Shaping a minibinder against TtgR

The target is the HTH-type transcriptional regulator TtgR from Alphaproteobacteria: MENLREKILEAAVRAFMRFGVNRTRMHDIASEAGVARQTVYSNYKNKNEILCVSIRHFSDQSLVAVQKEWSALETLEDKLSAYYKHSIIPSFKVITASPDARDMIGGFNAEGKAATLEAQATNITACAEMLAHYSFQGHSAEQLAEYLVLSSLGIRDHARDETQLLTLLNTQKLGLLALLT

The starting design is a 66-residue minibinder: DDDDDDADAPVTDEELEETVEEFLEENPDVAEVVASLNPKGARQYLRFLFLLASVIIRARRRRRRA

A model of the two together, with the target as the first chain:
């Protein structure tokens, strides 16, 4: 049942908040949710999978905010700025809040790596659909969506501070705009 | 002055709420994402911010002991 899976997710995140991911066990999650341990395992393989769902929800909701703004915008320049505003800059603020936050988002295990790749693919698909409204010299919308998403995440992950982040994102934006025909 | 100095102590709801509120005040671009979402989406996004707050609080506790 969808409500049971969500109930378990909420209980797990509450336990993670109180005790930390490392010290939280699946039986703690079952106790917090008021269900049998077996019921938790029927819904989630392990606690890392549960954490990854929370990370995925965060990424997906950032993209929802982007797509909502895109519907009111016309120019590529404004749509790129909206993408940075809702997906890149806020997540930079999250990952620079502490080194442990960076590890949490960057995928510190196999489940986290898979969730990160899935989130990237979702963003690439959305960006490719947006870019398909425009014509580019020598590049497909999908190629440029891959460039946009992957290089902006690289910029986010490696920028020393917000000033460098904004400078590098602006350079990416100008480069993409230069390809318009 | 109390249990808040123990890095192994559970993080309280009050600590979490205060930390998320401070984070949103310091980062209006993040607050704007929350404001743009419907109630379900905002809850999903905020859930992650509360998890972040716990990470921040525990990291602060460890630094005070170092």
């Amino acid at each position: 049942m969808e409500n049971l899976r969500e109930k378990i997710l909420e209980a797990a995140v509450r336990a993670f908040m109180r005790f930390g991911v490392n010290r939280t066990r699946m039986h703690d999650i079952a106790s917090e949710a008021g269900v049998a341990r077996q019921t938790v395992y029927s819904n989630y393989k392990n606690k890392n999978e549960i954490l990854c769902v929370s990370i995925r929800h965060f990424s997906d909701q950032s993209l929802v905010a982007v797509q909502k703004e895109w519907s009111a915008l016309e120019t590529l320049e404004d749509k790129l700025s909206a993408y940075y505003k809702h997906s890149i800059i806020p997540s930079f603020k999250v990952i620079t809040a502490s080194p442990d936050a960076r590890d949490m988002i960057g995928g510190f295990n196999a489940e986290g790596k898979a969730a990160t790749l899935e989130a990237q693919a979702t963003n690439i698909t959305a960006c490719a659909e947006m870019l398909a409204h425009y014509s580019f010299q020598g590049h497909s919308a999908e190629q440029l969506a891959e460039y946009l998403v992957l290089s902006s995440l690289g910029i986010r992950d490696h920028a020393r501070d917000e000033t460098q982040l904004l400078t590098l994102l602006n350079t990416q934006k100008l480069g993409l705009l230069a390809l318009l025909t | 002055d109390d249990d808040d100095d123990d890095a192994d102590a559970p993080v309280t709801d009050e600590e979490l709420e205060e930390t998320v509120e401070e984070f949103l005040e310091e980062n209006p671009d993040v607050a704007e994402v929350v404001a743009s979402l419907n109630p379900k989406g905002a809850r999903q996004y905020l859930r992650f911010l509360f998890l972040l707050a716990s990470v921040i609080i525990r990291a602060r506790r460890r630094r005070r002991r170092a």

The site is mostly helical. The binder's third helix lies along a nonpolar surface that includes the target's Val13, Phe16, Met17, Phe58, Val94 and Met104. Its second helix meets the target around His86, Pro90 and Lys93, its first helix reaches Met17 and Val94, and its opening loop runs past Arg18, Phe19 and Arg23.

All structures and outcomes here are computed, and none has been tested by experiment. Each candidate is made from the best design so far, called the baseline, and compared with it.

The first candidate, Q44W, is predicted to diminish binding sharply. In the baseline, Gln44 on the binder's third helix rests against the target's His57 and hydrogen-bonds to Gln61. Tryptophan is much bulkier and lacks the amide, so it may fit poorly in these surroundings, but there is no reliable model of the complex to confirm this.

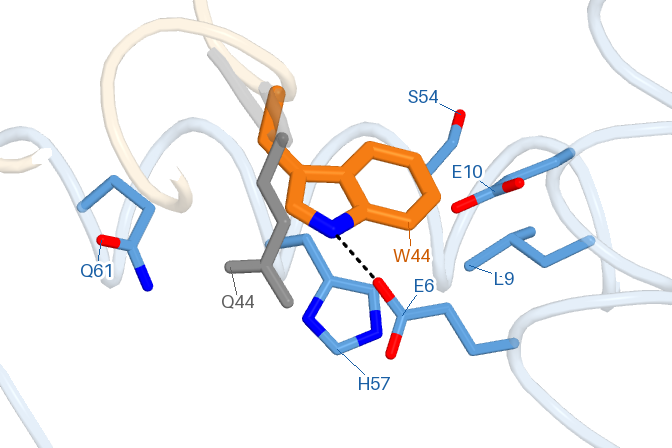
Q44W, with the old side chain in gray, the new one in orange, and target residues including His57 and Gln61 in blue. The close-ups each come from a single predicted structure, whose polar contacts are dashed; the description keeps to bonds found in a majority of the models.

Next door, Y45H is far inferior by the score. The binder's Tyr45 lays its ring against the target's Phe58 and Gln61. Histidine has a smaller, more polar ring that probably covers this patch less well, and the candidate cannot be placed on the target with confidence.

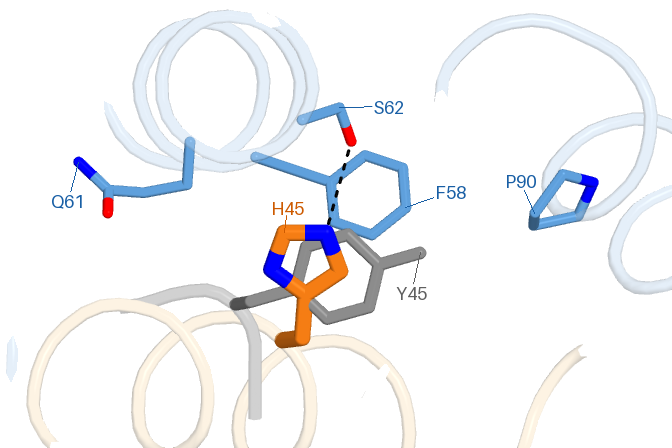
Y45H beside the target's Phe58, Gln61, Ser62 and Pro90.

In the first helix, L16Q is predicted to diminish binding greatly. The binder's Leu16 makes a hydrophobic contact with the target's Met17, for which a polar amide is likely a poor replacement. Without a dependable pose, that remains an inference.

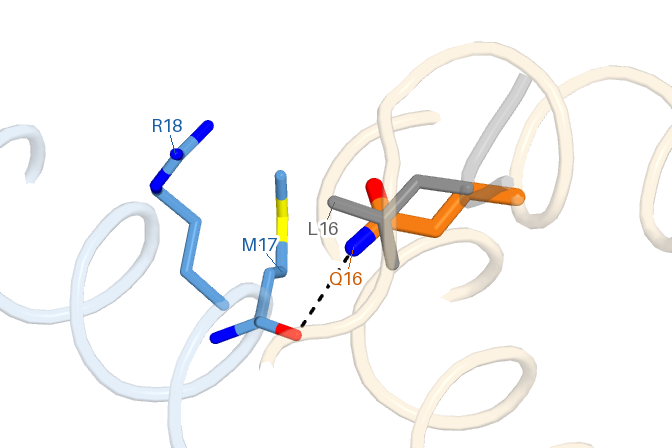
L16Q near the target's Met17 and Arg18.

G41T, early in the third helix, gives a much inferior score. The binder's Gly41 only grazes the target's Gln61. No trustworthy complex emerges with threonine, whose branched side chain may need room that this spot lacks.

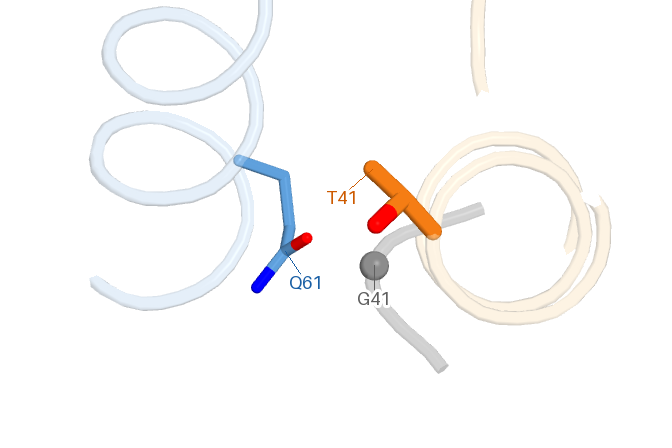
G41T with the target's Gln61.

D29E, in the second helix, is predicted to boost binding. The binder's Asp29 forms a salt bridge with the target's Lys93 while sitting near the like charge of Glu162. Glutamate keeps both features, and its extra methylene apparently lets it lean on Ile89 as well. Farther away, the binder's Ala59 now touches the target's Asp100. D29E joins the baseline.

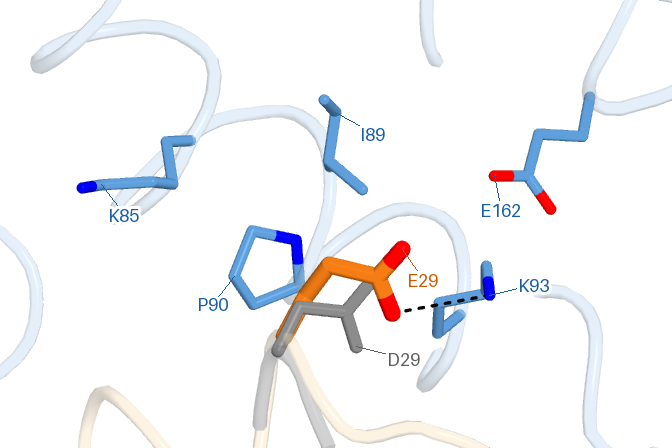
D29E among the target's Lys85, Ile89, Pro90, Lys93 and Glu162.

A candidate combining A9W, V33N, L37Q and L52Q is far inferior by the score. The binder's Ala9 hardly meets the target, but Val33 sits on the target's His86 and Pro90, Leu37 on Gln61, Val64 and Ala65, and Leu52 on Val94 and Ala101. Turning these three into amides plausibly costs hydrophobic packing. There is no credible pose, however, and no single substitution can be blamed.

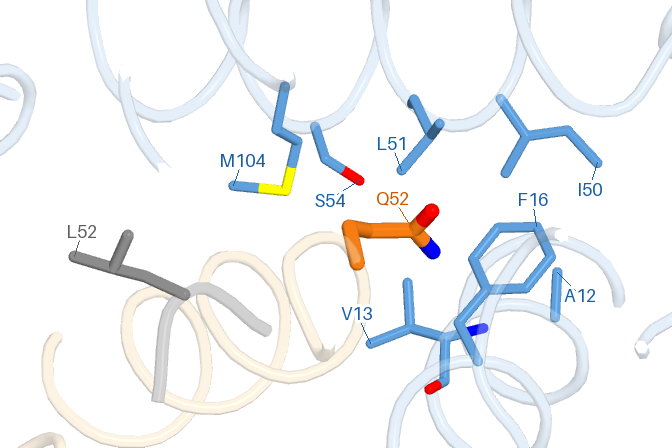
L52Q, with the candidate laid onto the earlier design's pose, near target residues including Val13, Phe16, Leu51 and Met104.

Y45H returns on the baseline containing Glu29, where it is predicted to diminish binding severely. This time the contacts can be read. The binder's His45 still touches the target's Phe58 and Gln61, adds Ser62, and hydrogen-bonds to the Phe58 backbone. These contacts do not explain the drop, though tyrosine's broader ring may be worth more than the added polar interaction.

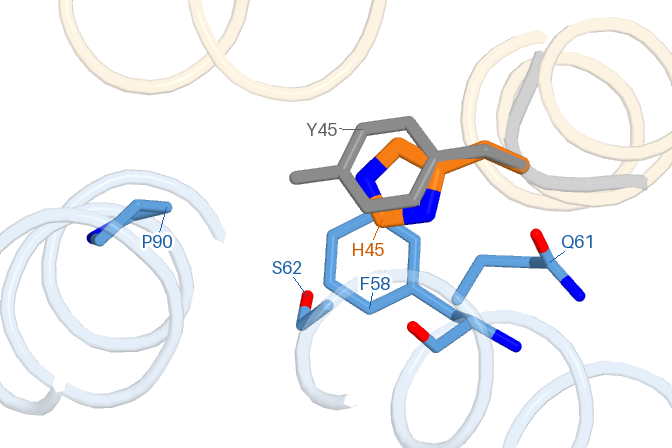
Y45H with the target's Phe58, Gln61, Ser62 and Pro90 around it.

Together, D8A, A9D, F48I and S54M are markedly inferior by the score. The binder loses the salt bridge from Asp8 to the target's Arg23, and Asp9 finds no lasting partner. Its Phe48 reaches the target's Ile55, Phe58, Met104 and Ile105, whereas the shorter Ile48 meets only Ser54 and Phe58.

The binder's Met54 touches the target's Met17 and Arg18 but gives up serine's hydrogen bond to the Met17 backbone. Its Arg58 also comes away from the target's Phe19 and Gly20, and its Ala59 from Asp100. Any of these losses could contribute.

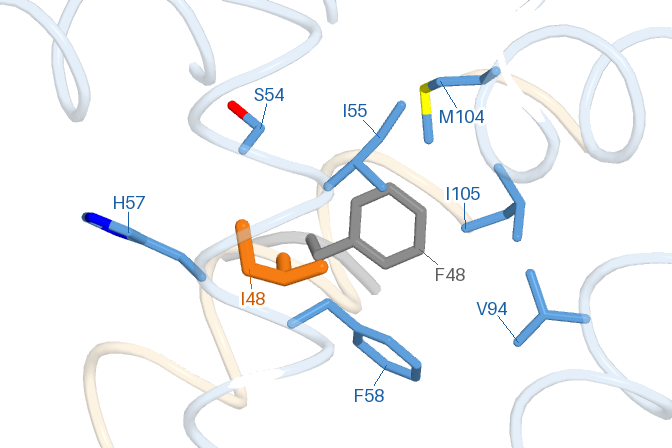
F48I among target residues including Ser54, Ile55, Phe58, Met104 and Ile105.

D8N alone leaves predicted binding about the same. In the binder's opening loop, Asn8 stays against the target's Arg23, with a backbone hydrogen bond replacing aspartate's salt bridge. The negative charge therefore seems dispensable, although the baseline keeps Asp8.

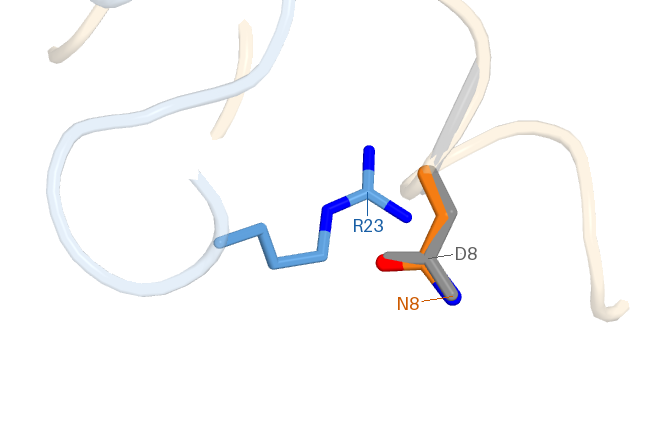
D8N next to the target's Arg23.

The set L16R, N27Q, V30M and Y45T is predicted to diminish binding steeply. In the baseline, the binder's Leu16 touches the target's Met17, Asn27 hydrogen-bonds to Lys93, Val30 rests on Pro90, and Tyr45 covers Phe58 and Gln61. The candidate has no reliable placement. Earlier single substitutions make positions 16 and 45 reasonable suspects, without clearing the other two.

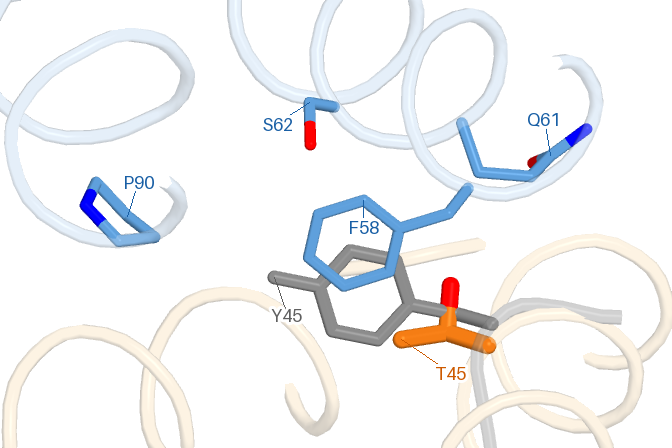
Y45T, with the candidate laid onto the earlier design's pose, beside the target's Phe58, Gln61, Ser62 and Pro90.

The candidate carrying D8N, V33T, Q44W and R47M is superior by the score, and all four substitutions enter the baseline. The binder's Trp44 gives up glutamine's hydrogen bond to the target's Gln61 but spreads across Glu6, Leu9, Glu10 and His57. One turn along, Met47 trades arginine's salt bridges to the target's Glu6 and Glu10, and its hydrogen bond to His57, for packing against Glu10, Val13 and Met17. The binder's Lys40 now pairs with Glu6.

Elsewhere, the binder's Thr33 hydrogen-bonds to the target's His86, where valine simply made contact, and Asn8 hydrogen-bonds to Arg23. Q44W fares badly alone in the starting design, so its effect appears to depend on context. Perhaps replacing Arg47 frees space near the target's Leu9 and Glu10 for the indole ring, but no candidate isolates that pairing.

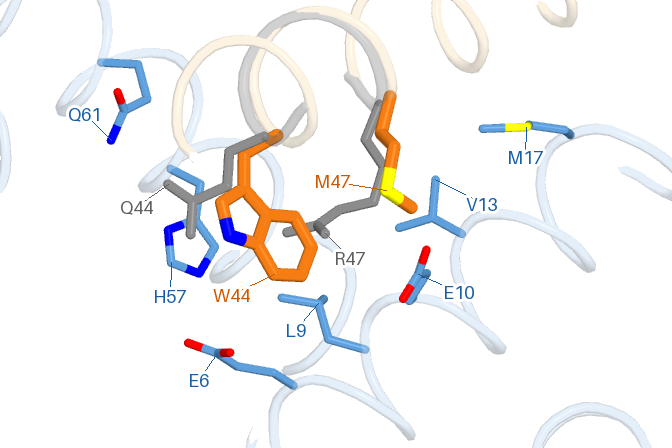
R47M and Q44W facing target residues including Glu6, Leu9, Glu10, Val13, Met17 and His57.

N38G, in the loop between the second and third helices, leaves the score essentially level. The binder's Asn38 has no stable contact with the target, and glycine merely brushes the target's Lys68. Little seems to depend on this side chain, and the baseline is unchanged.

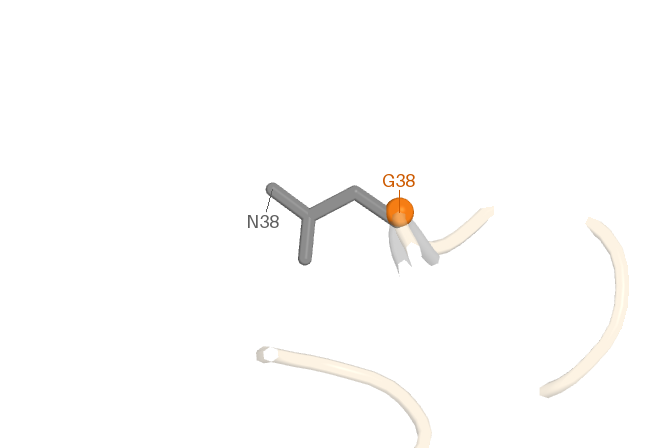
N38G, with no target residue close enough to be drawn.

With S36A in the second helix, predicted binding again holds steady. The binder's Ser36 hydrogen-bonds to the target's Lys68 through its backbone, so alanine can do the same. Ala36 adds a contact with the target's Ala65, while a salt bridge from the binder's Arg43 to the target's Glu2 disappears. Serine stays.

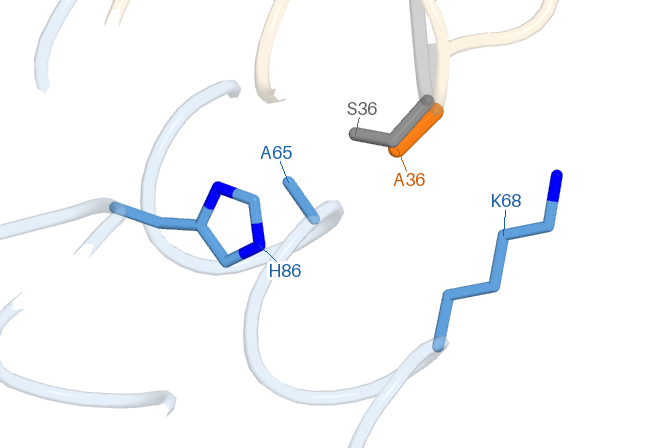
S36A near the target's Ala65, Lys68 and His86.

Combining A9Y, L37P, F48R and R58E is predicted to diminish binding drastically, and yields no convincing complex. Arginine puts a charge where the binder's Phe48 sits among the target's Ile55, Phe58, Val94, Met104 and Ile105, which is likely costly. Proline constrains the loop where the binder's Leu37 meets the target, and glutamate reverses the charge of its Arg58, which lies along the target's Arg18, Phe19 and Gly20. The effects cannot be separated.

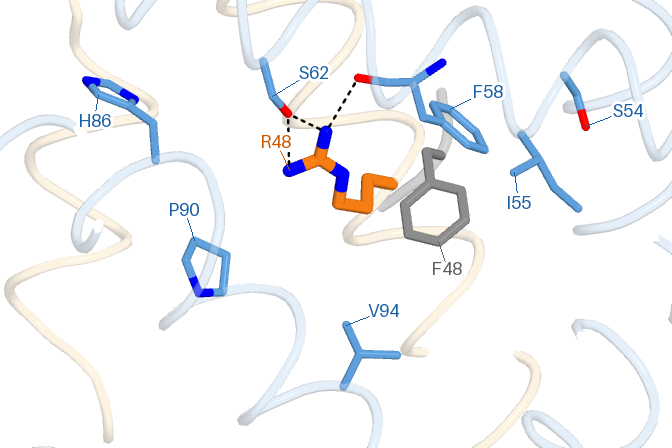
F48R with target residues including Ile55, Phe58, Pro90 and Val94.

By the score, Y45R is greatly inferior. The binder's Arg45 still touches the target's Phe58 and gains a hydrogen bond to Ser62, but loses tyrosine's contact with Gln61. The second helix's contacts shift too, with the binder's Glu29 leaving the target's Ile89. As with histidine, a new hydrogen bond seems unable to replace the fit of the tyrosine ring.

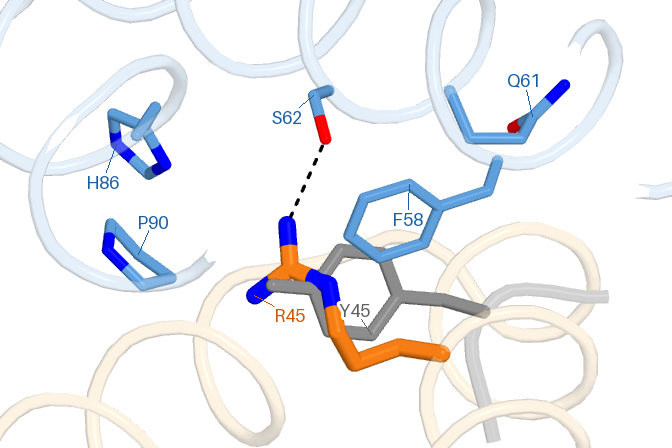
Y45R beside the target's Phe58, Gln61, Ser62, His86 and Pro90.

L24M, in the binder's first helix, makes no appreciable difference to the score. Neither leucine nor methionine holds a contact with the target, and both are nonpolar. The salt bridge from the binder's Arg43 to the target's Glu2 again vanishes at no evident cost, suggesting that it contributes little. The baseline retains Leu24.

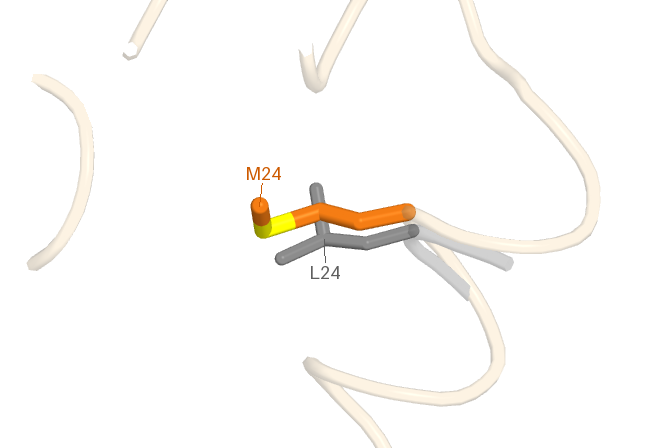
L24M, with no target residue near enough to show.

G41A is predicted to diminish binding substantially. Where the binder's Gly41 only skims the target's Gln61, the added methyl presses against it, and the binder's Trp44 loses contact with the target's His57. Taken with G41T, this suggests that the third helix approaches too closely here to accept even a small side chain.

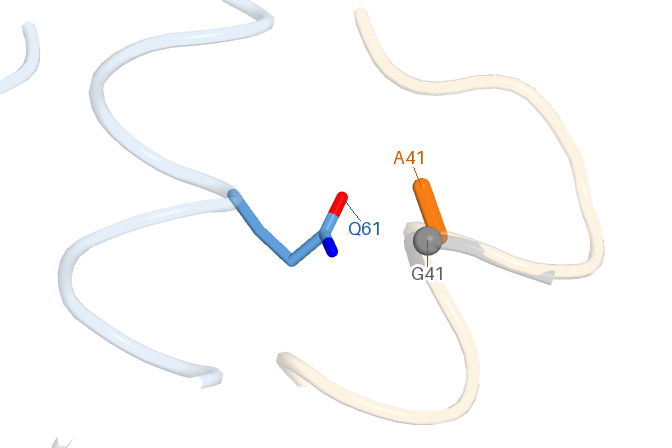
G41A next to the target's Gln61.

A candidate with S36L, L37T, K40H and Y45K is far inferior by the score. The binder's Leu36 touches the target's His86 but lacks the backbone hydrogen bond to Lys68. Thr37 keeps only the target's Ala65 from leucine's wider footprint, and His40 makes a hydrogen bond to Glu6 in place of a salt bridge. Lys45 resembles arginine at that position, touching the target's Phe58 and bonding to Ser62 while losing Gln61. That makes Y45K a likely contributor, though its share is unknown.

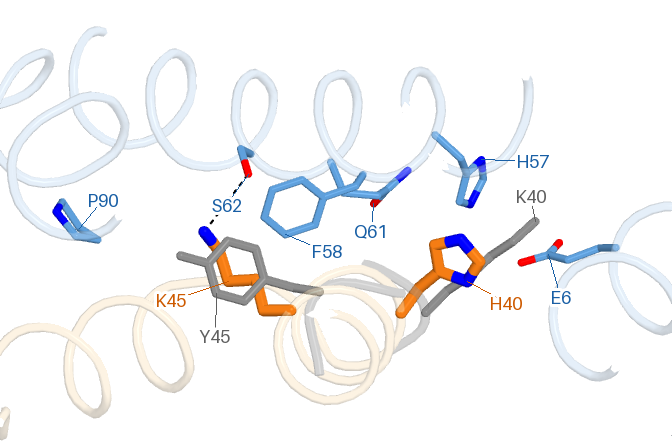
Y45K and K40H with target residues including Glu6, His57, Phe58, Gln61 and Ser62.

The best design overall carries D8N, D29E, V33T, Q44W and R47M. It is far superior to the start by the score, and its interface is predicted with confidence.

Its sequence is: DDDDDDANAPVTDEELEETVEEFLEENPEVAETVASLNPKGARWYLMFLFLLASVIIRARRRRRRA

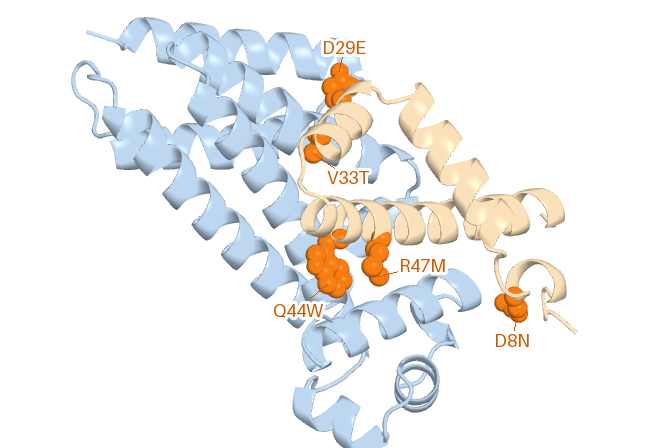
The whole final complex, with the target in pale blue, the binder in pale orange, and side chains that differ from the start as orange spheres.

The predictions favor a binder whose third helix brings large aromatic and aliphatic side chains close against TtgR. The clearest preferences are tyrosine at binder position 45, against the target's Phe58 and Gln61, and glycine at 41, along with the first helix's Leu16 against the target's Met17. The binder's Phe48, Leu37 and Leu52 also appear to need their nonpolar character, although they are changed only in groups. Trp44 and Met47 are favored as part of a combination, covering the target's surface around Leu9, Val13 and His57.

Around this core, the predictions favor glutamate over aspartate at binder position 29. In the final model it lies against the target's Lys85 and Ile89, without the earlier salt bridge to Lys93. The binder's Asn8 and Thr33 hydrogen-bond to the target's Arg23 and His86, and its Ser54 and Arg58 to the backbone of Met17 and Arg18. Binder positions 8, 24, 36 and 38 tolerate the modest single substitutions tried. The changes to avoid, by these predictions, are adding a side chain at 41, trading the tyrosine at 45 for histidine or a positive charge, and putting polar groups where the binder meets the target's hydrophobic surface.